Side-chain preferences of a nanobody modelled against RsfS

The nanobody covered a face of the clostridial ribosomal silencing factor RsfS where aromatic and aliphatic side chains from strands and helices lay among acidic residues and loops. All structures were predicted, and every effect described here was a computed estimate, untested by experiment. Residues are numbered sequentially along each chain, without an antibody numbering scheme.

Target sequence: MESRELVEKIVSILEEKKAKDLNIIDIREISILADYFVICSGTSTTHIKTLADEVEEKMLEAGIELLHKEGYNSARWILLDYGEVVVHIFHEEDRQFYNLERLWADGVMKHRQ

Starting nanobody: EVQLVESGGGLVQAGGSLRLSCAASGSISSAMVVGWYRQAPGKQRVVVASIFSNGLLLYSNSVKGRFTISRDNAKNTVYLQMNSLKPEDTAVYYCWLERDPGEEYWGQGTQVTVSS

Predicted complex (target, then binder):
């Protein structure tokens, strides 16, 4: 599956589960291995874990393997690694303190949110 | 608390190389991201390179192909190999680590000066 198709599938799952502040960052110019970050927020630790669980479940149903998961237990910043696409799920209260989106903002792709 | 100490800076001629090291007082393998920033005189501090917990490497366009970030988790050390240095690379280089949002740790910085 092309990285663009991965992004669209992940975005659809996150939107269905009401992820907030969803953004896509094109990192192809600054990364050797990955093409995109997909970044969003959840409103609670439960919501953030649900977002991560739904992405993992739906991607597995489509035959797409999760390569790495980080930060799930604290649910303040969860990383889901799908190779060319890396998903970041932040607690909304912590979103404004992250440098990730601001540092790499030149690659931000507008999403229909 | 994690303390970060940079070393390896100095004066080098254009086209030369330097290797920066950042020794951490705690484990870096559990950090969500570790990396390097730099601040040139009169400029904002900007990201140079980073390593995420999954091993993903990111480089700014200005250094991609010339700099290599790496880490040695057993030594809790992050490296920045800087090749083909240009005067524009002159800056204070800072090691940086973030575990969770808002849990940032910074080194004191090491000066790199590239003369033409």
């Amino acid at each position: 599956m092309e990285s663009r198709e991965l992004v669209e599938k992940i975005v659809s799952i996150l939107e269905e589960k009401k992820a907030k502040d969803l953004n896509i960052i094109d990192i192809r110019e600054i990364s050797i291995l990955a093409d995109y970050f997909v970044i969003c927020s959840g409103t609670s630790t439960t919501h953030i874990k649900t977002l991560a669980d739904e992405v993992e479940e739906k991607m597995l149903e489509a035959g797409i393997e999760l390569l790495h998961k980080e930060g799930y237990n604290s649910a303040r910043w969860i990383l889901l690694d799908y190779g060319e696409v890396v998903v970041h799920i932040f607690h909304e209260e912590d979103r404004q303190f992250y440098n990730l989106e601001r540092l790499w903002a030149d690659g931000v792709m507008k999403h229909r949110q | 608390e994690v303390q970060l100490v940079e070393s390896g800076g100095g004066l080098v001629q254009a086209g030369g190389s330097l290797r920066l090291s950042c020794a951490a007082s705690g484990s870096i393998s559990s950090a969500m991201v570790v990396g390097w920033y730099r601040q040139a005189p009169g400029k904002q501090r900007v990201v140079v390179a980073s390593i995420f917990s999954n091993g993903l490497l990111l480089y700014s366009n200005s250094v991609k192909g010339r700099f290599t970030i790496s880490r040695d988790n057993a030594k809790n050390t992050v490296y920045l190999q800087m090749n083909s240095l240009k005067p524009e690379d002159t800056a204070v280089y800072y090691c940086w680590l973030e575990r969770d949002p808002g849990e940032e740790y910074w080194g004191q910085g090491t000066q790199v000066t590239v003369s033409s």

In the starting model, Phe52, Leu56 and Leu58 of the nanobody's CDR2 gathered around target Phe37, while CDR1 and CDR3 met target Trp77. Each mutant was compared with the current lead, initially this design.

Threonine in place of Ser53 in CDR2 left predicted binding essentially unchanged. Both residues rested against target Glu70, suggesting room for an extra methyl group but no benefit from it. Ser53 was retained.

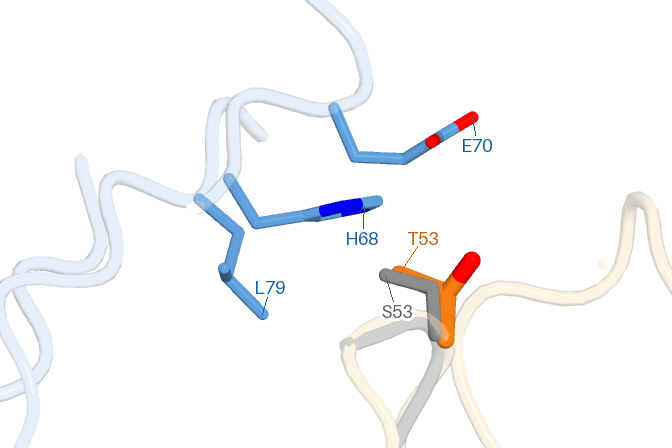
Threonine (orange) in place of Ser53 (gray), with target His68, Glu70 and Leu79 (blue). Dashes in these pictures mark polar contacts in a single prediction; the description keeps to bonds found in a majority of the models.

A mutant with aspartates in place of Ser30 and Ser53, isoleucine in place of Leu58 and phenylalanine in place of Tyr59 ranked far worse. No reliable binding arrangement emerged. Both serines had been near target Glu70, so charge repulsion was plausible, although the disturbed contacts of Leu58 with target Phe37 and Trp104 could also have mattered.

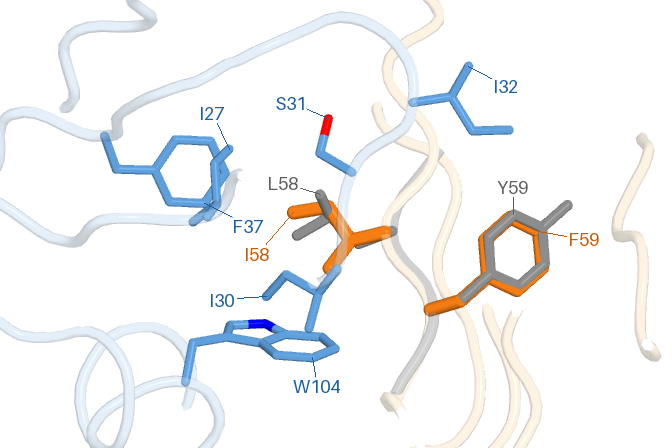
Isoleucine 58 and phenylalanine 59, overlaid on the lead's pose near target Ile30, Phe37 and Trp104.

Arginine in place of Leu56 in CDR2 was predicted to weaken binding greatly. Leucine had lain against target Ala34 and Phe37, whereas the mutant could not be placed with confidence. A long, charged side chain probably suited this nonpolar patch poorly.

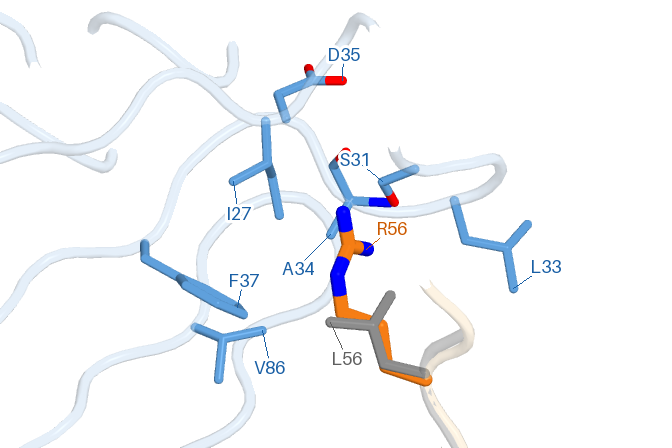
Arginine in place of Leu56, overlaid on the lead's pose beside target Ala34 and Phe37.

With asparagine in place of Ser53, predicted affinity stayed about level. The contact with target Glu70 persisted, while framework Val47 lost its contact with target Trp104 and Lys64 its hydrogen bond to the backbone of target Ser31. The substitution was not kept.

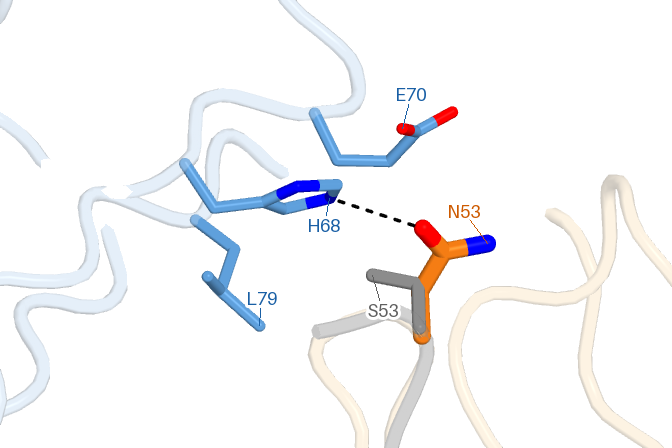
Asparagine in place of Ser53, with target His68, Glu70 and Leu79.

Aspartate in place of Ser53, this time alone, brought a large predicted loss. The complex became uncertain. Since the similarly sized asparagine had been tolerated, repulsion from target Glu70 was the likely cause, and this substitution could by itself have accounted for the earlier combined result.

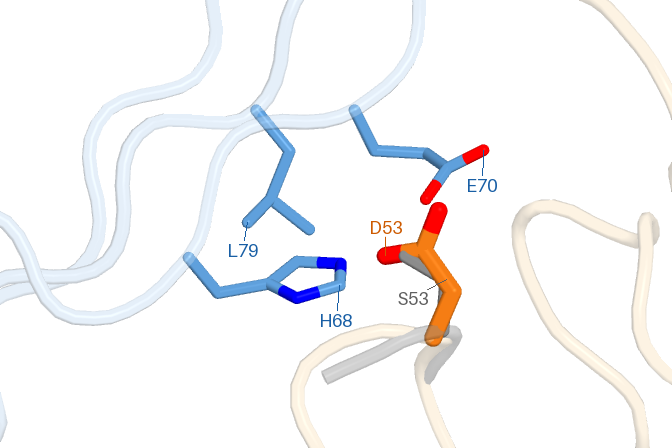
Aspartate in place of Ser53, overlaid on the lead's pose near target Glu70.

Predicted binding was sharply reduced by arginine in place of Asn54 in CDR2. Asparagine had touched target His68 and Leu79 and hydrogen-bonded to Asp81. Arginine might have paired with that acid, yet no dependable pose was found, perhaps because it was too long for the site.

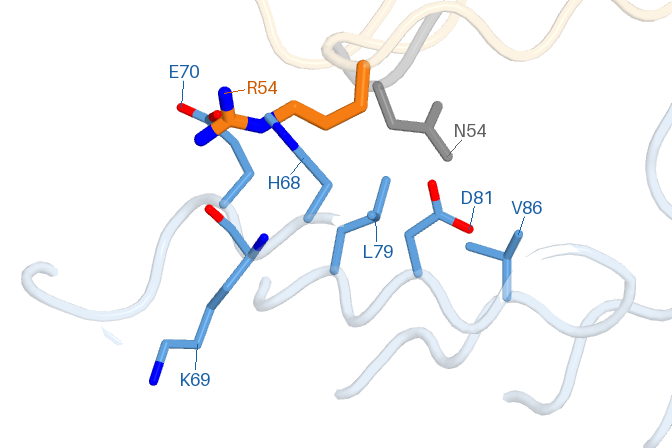
Arginine in place of Asn54, overlaid on the lead's pose among target His68, Leu79 and Asp81.

Threonine in place of Gly102 in CDR3 was predicted to strengthen binding. Glycine had made no stable contact, and threonine only grazed target Arg76 and Asp94. Elsewhere, Phe52 reached target Trp77, while Pro101 lost its backbone hydrogen bond to target Arg76. The benefit may have been indirect, since threonine restricts a loop more than glycine does. This mutant became the current lead.

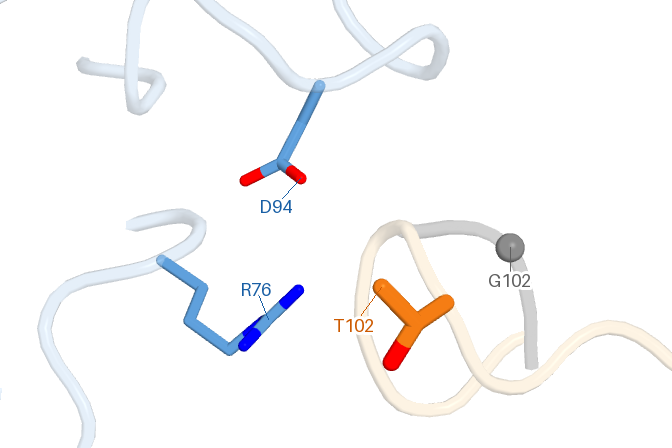
Threonine in place of Gly102, with target Arg76 and Asp94.

The next mutant carried alanine in place of Ser53, aspartate in place of Asn54, arginine in place of Glu98 and lysine in place of Arg99, and its predicted affinity increased. Ala53 still met target Glu70. Asp54 kept the neighbors of asparagine but exchanged the hydrogen bond to target Asp81 for a normally unfavorable meeting of like charges. In CDR3, Arg98 stayed against target Trp77 and traded a hydrogen bond to target Gln96 for contact with target Tyr98, while Lys99 made no lasting contact. The nanobody's Trp96 also reached target Tyr98, and Thr102 hydrogen-bonded to target Arg76. Arginine often lies favorably against aromatic rings, but no substitution could be credited individually. All four were carried forward.

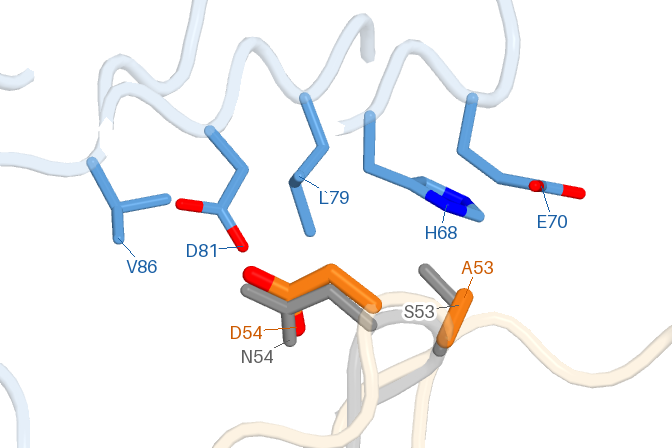
Aspartate 54 and alanine 53, with target His68, Glu70, Leu79 and Asp81.

Combining aspartate in place of Val33, asparagine in place of Asp54, lysine in place of Leu56 and phenylalanine in place of Leu58 greatly reduced predicted binding. The pose was unresolved. Asparagine had been accommodated before, so suspicion fell on charges replacing the nonpolar contacts of Val33 with target Trp77 and of Leu56 with target Phe37, or on added bulk at position 58.

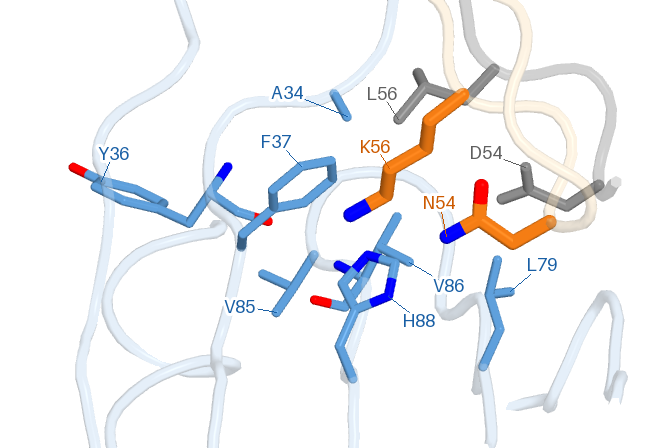
Asparagine 54 and lysine 56, overlaid on the lead's pose near target Ala34, Phe37 and Leu79.

Histidine in place of Ser50 in CDR2 ranked much worse. Serine had only brushed target Trp104, whereas histidine lay against it and hydrogen-bonded to target Tyr98. Meanwhile, the nanobody's Asp100 lost its salt bridge with target Arg76. The ring may have crowded the interface, and its added contacts evidently did not compensate.

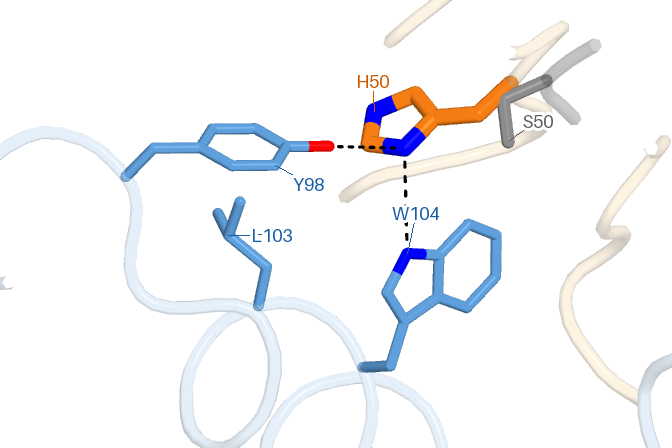
Histidine in place of Ser50, with target Tyr98, Leu103 and Trp104.

Predicted affinity also decreased steeply with leucine in place of Ser50. Although a hydrophobic residue might seem suited to target Trp104, no convincing complex formed. Together with histidine, this suggested that space at position 50 was limited, whatever the polarity.

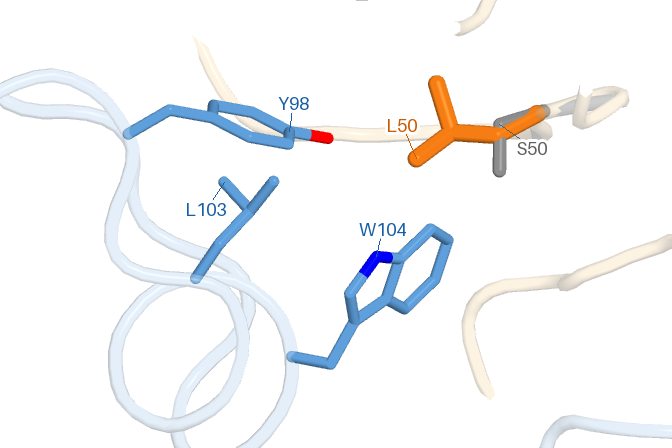
Leucine in place of Ser50, overlaid on the lead's pose beside target Tyr98, Leu103 and Trp104.

Phenylalanine in place of Met32, alanine in place of Val33, serine in place of Leu56 and histidine in place of Arg98 together produced a major predicted loss. The mutant's placement was unreliable. Met32, Val33 and Arg98 had all touched target Trp77, so its surroundings were reshaped just as serine withdrew nonpolar surface from target Phe37. Either change could have been responsible.

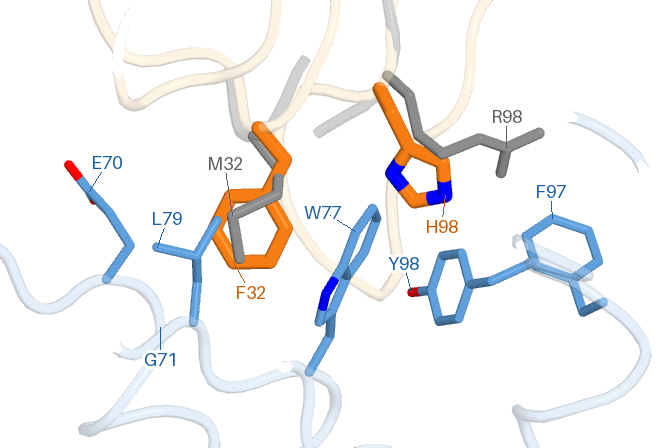
Phenylalanine 32 and histidine 98, with target Glu70, Trp77, Leu79 and Tyr98.

A mutant bearing tyrosine in place of Phe52, arginine in place of Asp54, tryptophan in place of Leu58 and methionine in place of Thr102 was predicted to bind far more weakly. Its orientation remained uncertain. Arginine at 54 had already been costly alone. Tyrosine may also have pushed a hydroxyl into the largely nonpolar site of Phe52, lined by target Phe37, Trp77, Leu79, His88 and Leu100.

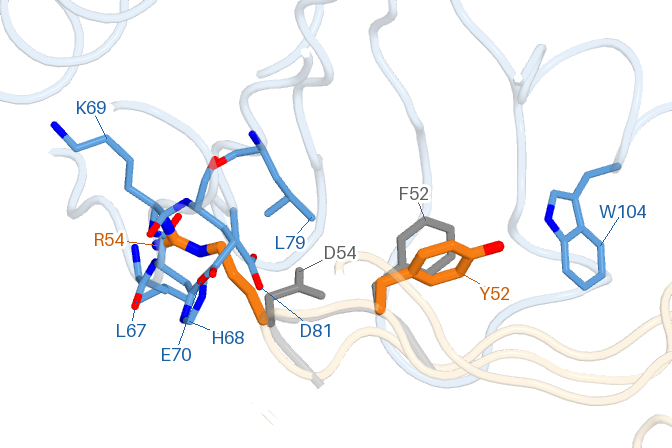
Arginine 54 and tyrosine 52, overlaid on the lead's pose near target His68, Leu79 and Asp81.

With histidines in place of Phe52 and Thr102, tyrosine in place of Leu58 and serine in place of Arg98, predicted binding fell markedly. No trustworthy pose remained. More polar rings at 52 and 58 may have matched target Phe37 poorly, and serine was probably too short to span target Trp77 and Tyr98, but the effects were inseparable.

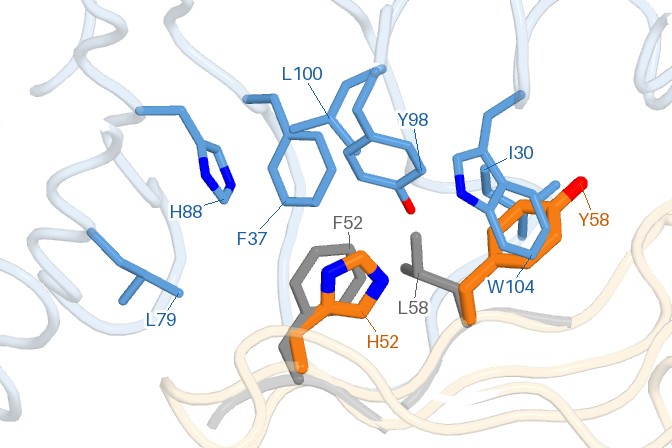
Tyrosine 58 and histidine 52, overlaid on the lead's pose near target Phe37, Leu100 and Trp104.

Aspartate in place of Ser50, asparagine in place of Ala53, tyrosine in place of Arg98 and glutamate in place of Asp100 jointly ranked far below the current lead. The interface could not be modelled reliably. Asparagine at 53 had been neutral earlier, leaving a larger, charged residue beside target Trp104 as a plausible cause, along with altered CDR3 contacts to target Arg76 and Trp77.

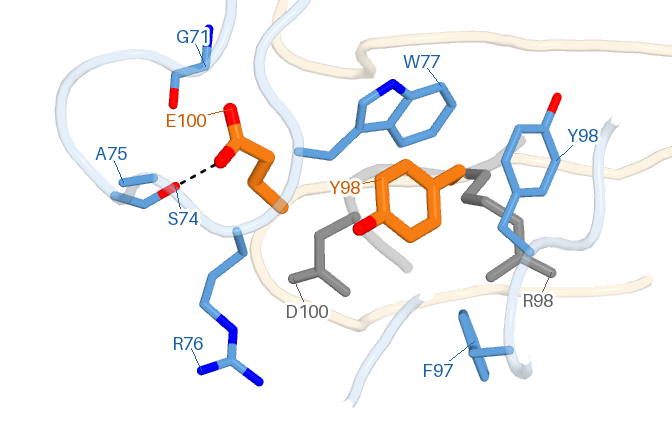
Glutamate 100 and tyrosine 98, with target Arg76, Trp77 and Tyr98.

Asparagine in place of Trp96 in CDR3 yielded a predicted gain. Tryptophan had rested on target Tyr98, whereas asparagine made no persistent contact. The contacts did not explain the improvement, although removing bulk may have let neighboring residues settle. The substitution was kept.

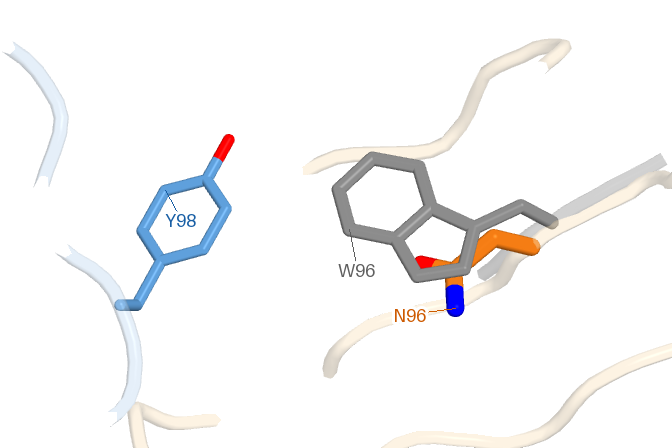
Asparagine in place of Trp96, with target Tyr98.

This mutant was the best design overall and ranked far better than the start, with a confidently predicted interface. It carried Ala53, Asp54, Asn96, Arg98, Lys99 and Thr102.

Final nanobody: EVQLVESGGGLVQAGGSLRLSCAASGSISSAMVVGWYRQAPGKQRVVVASIFADGLLLYSNSVKGRFTISRDNAKNTVYLQMNSLKPEDTAVYYCNLRKDPTEEYWGQGTQVTVSS

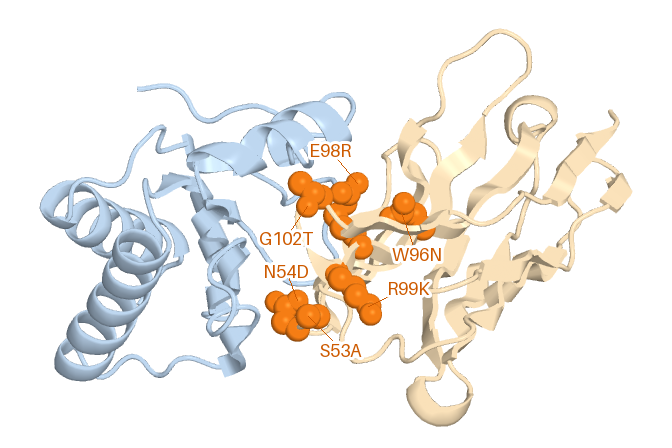
The final complex, with the target pale blue, the nanobody pale orange and side chains differing from the start as orange spheres.

Overall, the predictions favored a nonpolar core, with the nanobody's Phe52, Leu56 and Leu58 around target Phe37, and Met32, Val33, Arg98 and Pro101 around target Trp77, though most of these positions were never varied alone. Tyr59 and Lys64 secured the edge through hydrogen bonds to the backbone of the target loop spanning Arg28 to Ser31. The preferred side chains were small at 50, uncharged and modest in size at 53, and compact at 54, with threonine over glycine at 102 and asparagine over tryptophan at 96. The models argued against an acid facing target Glu70, arginine at 54 or 56, and extra bulk at 50, even where it added contacts.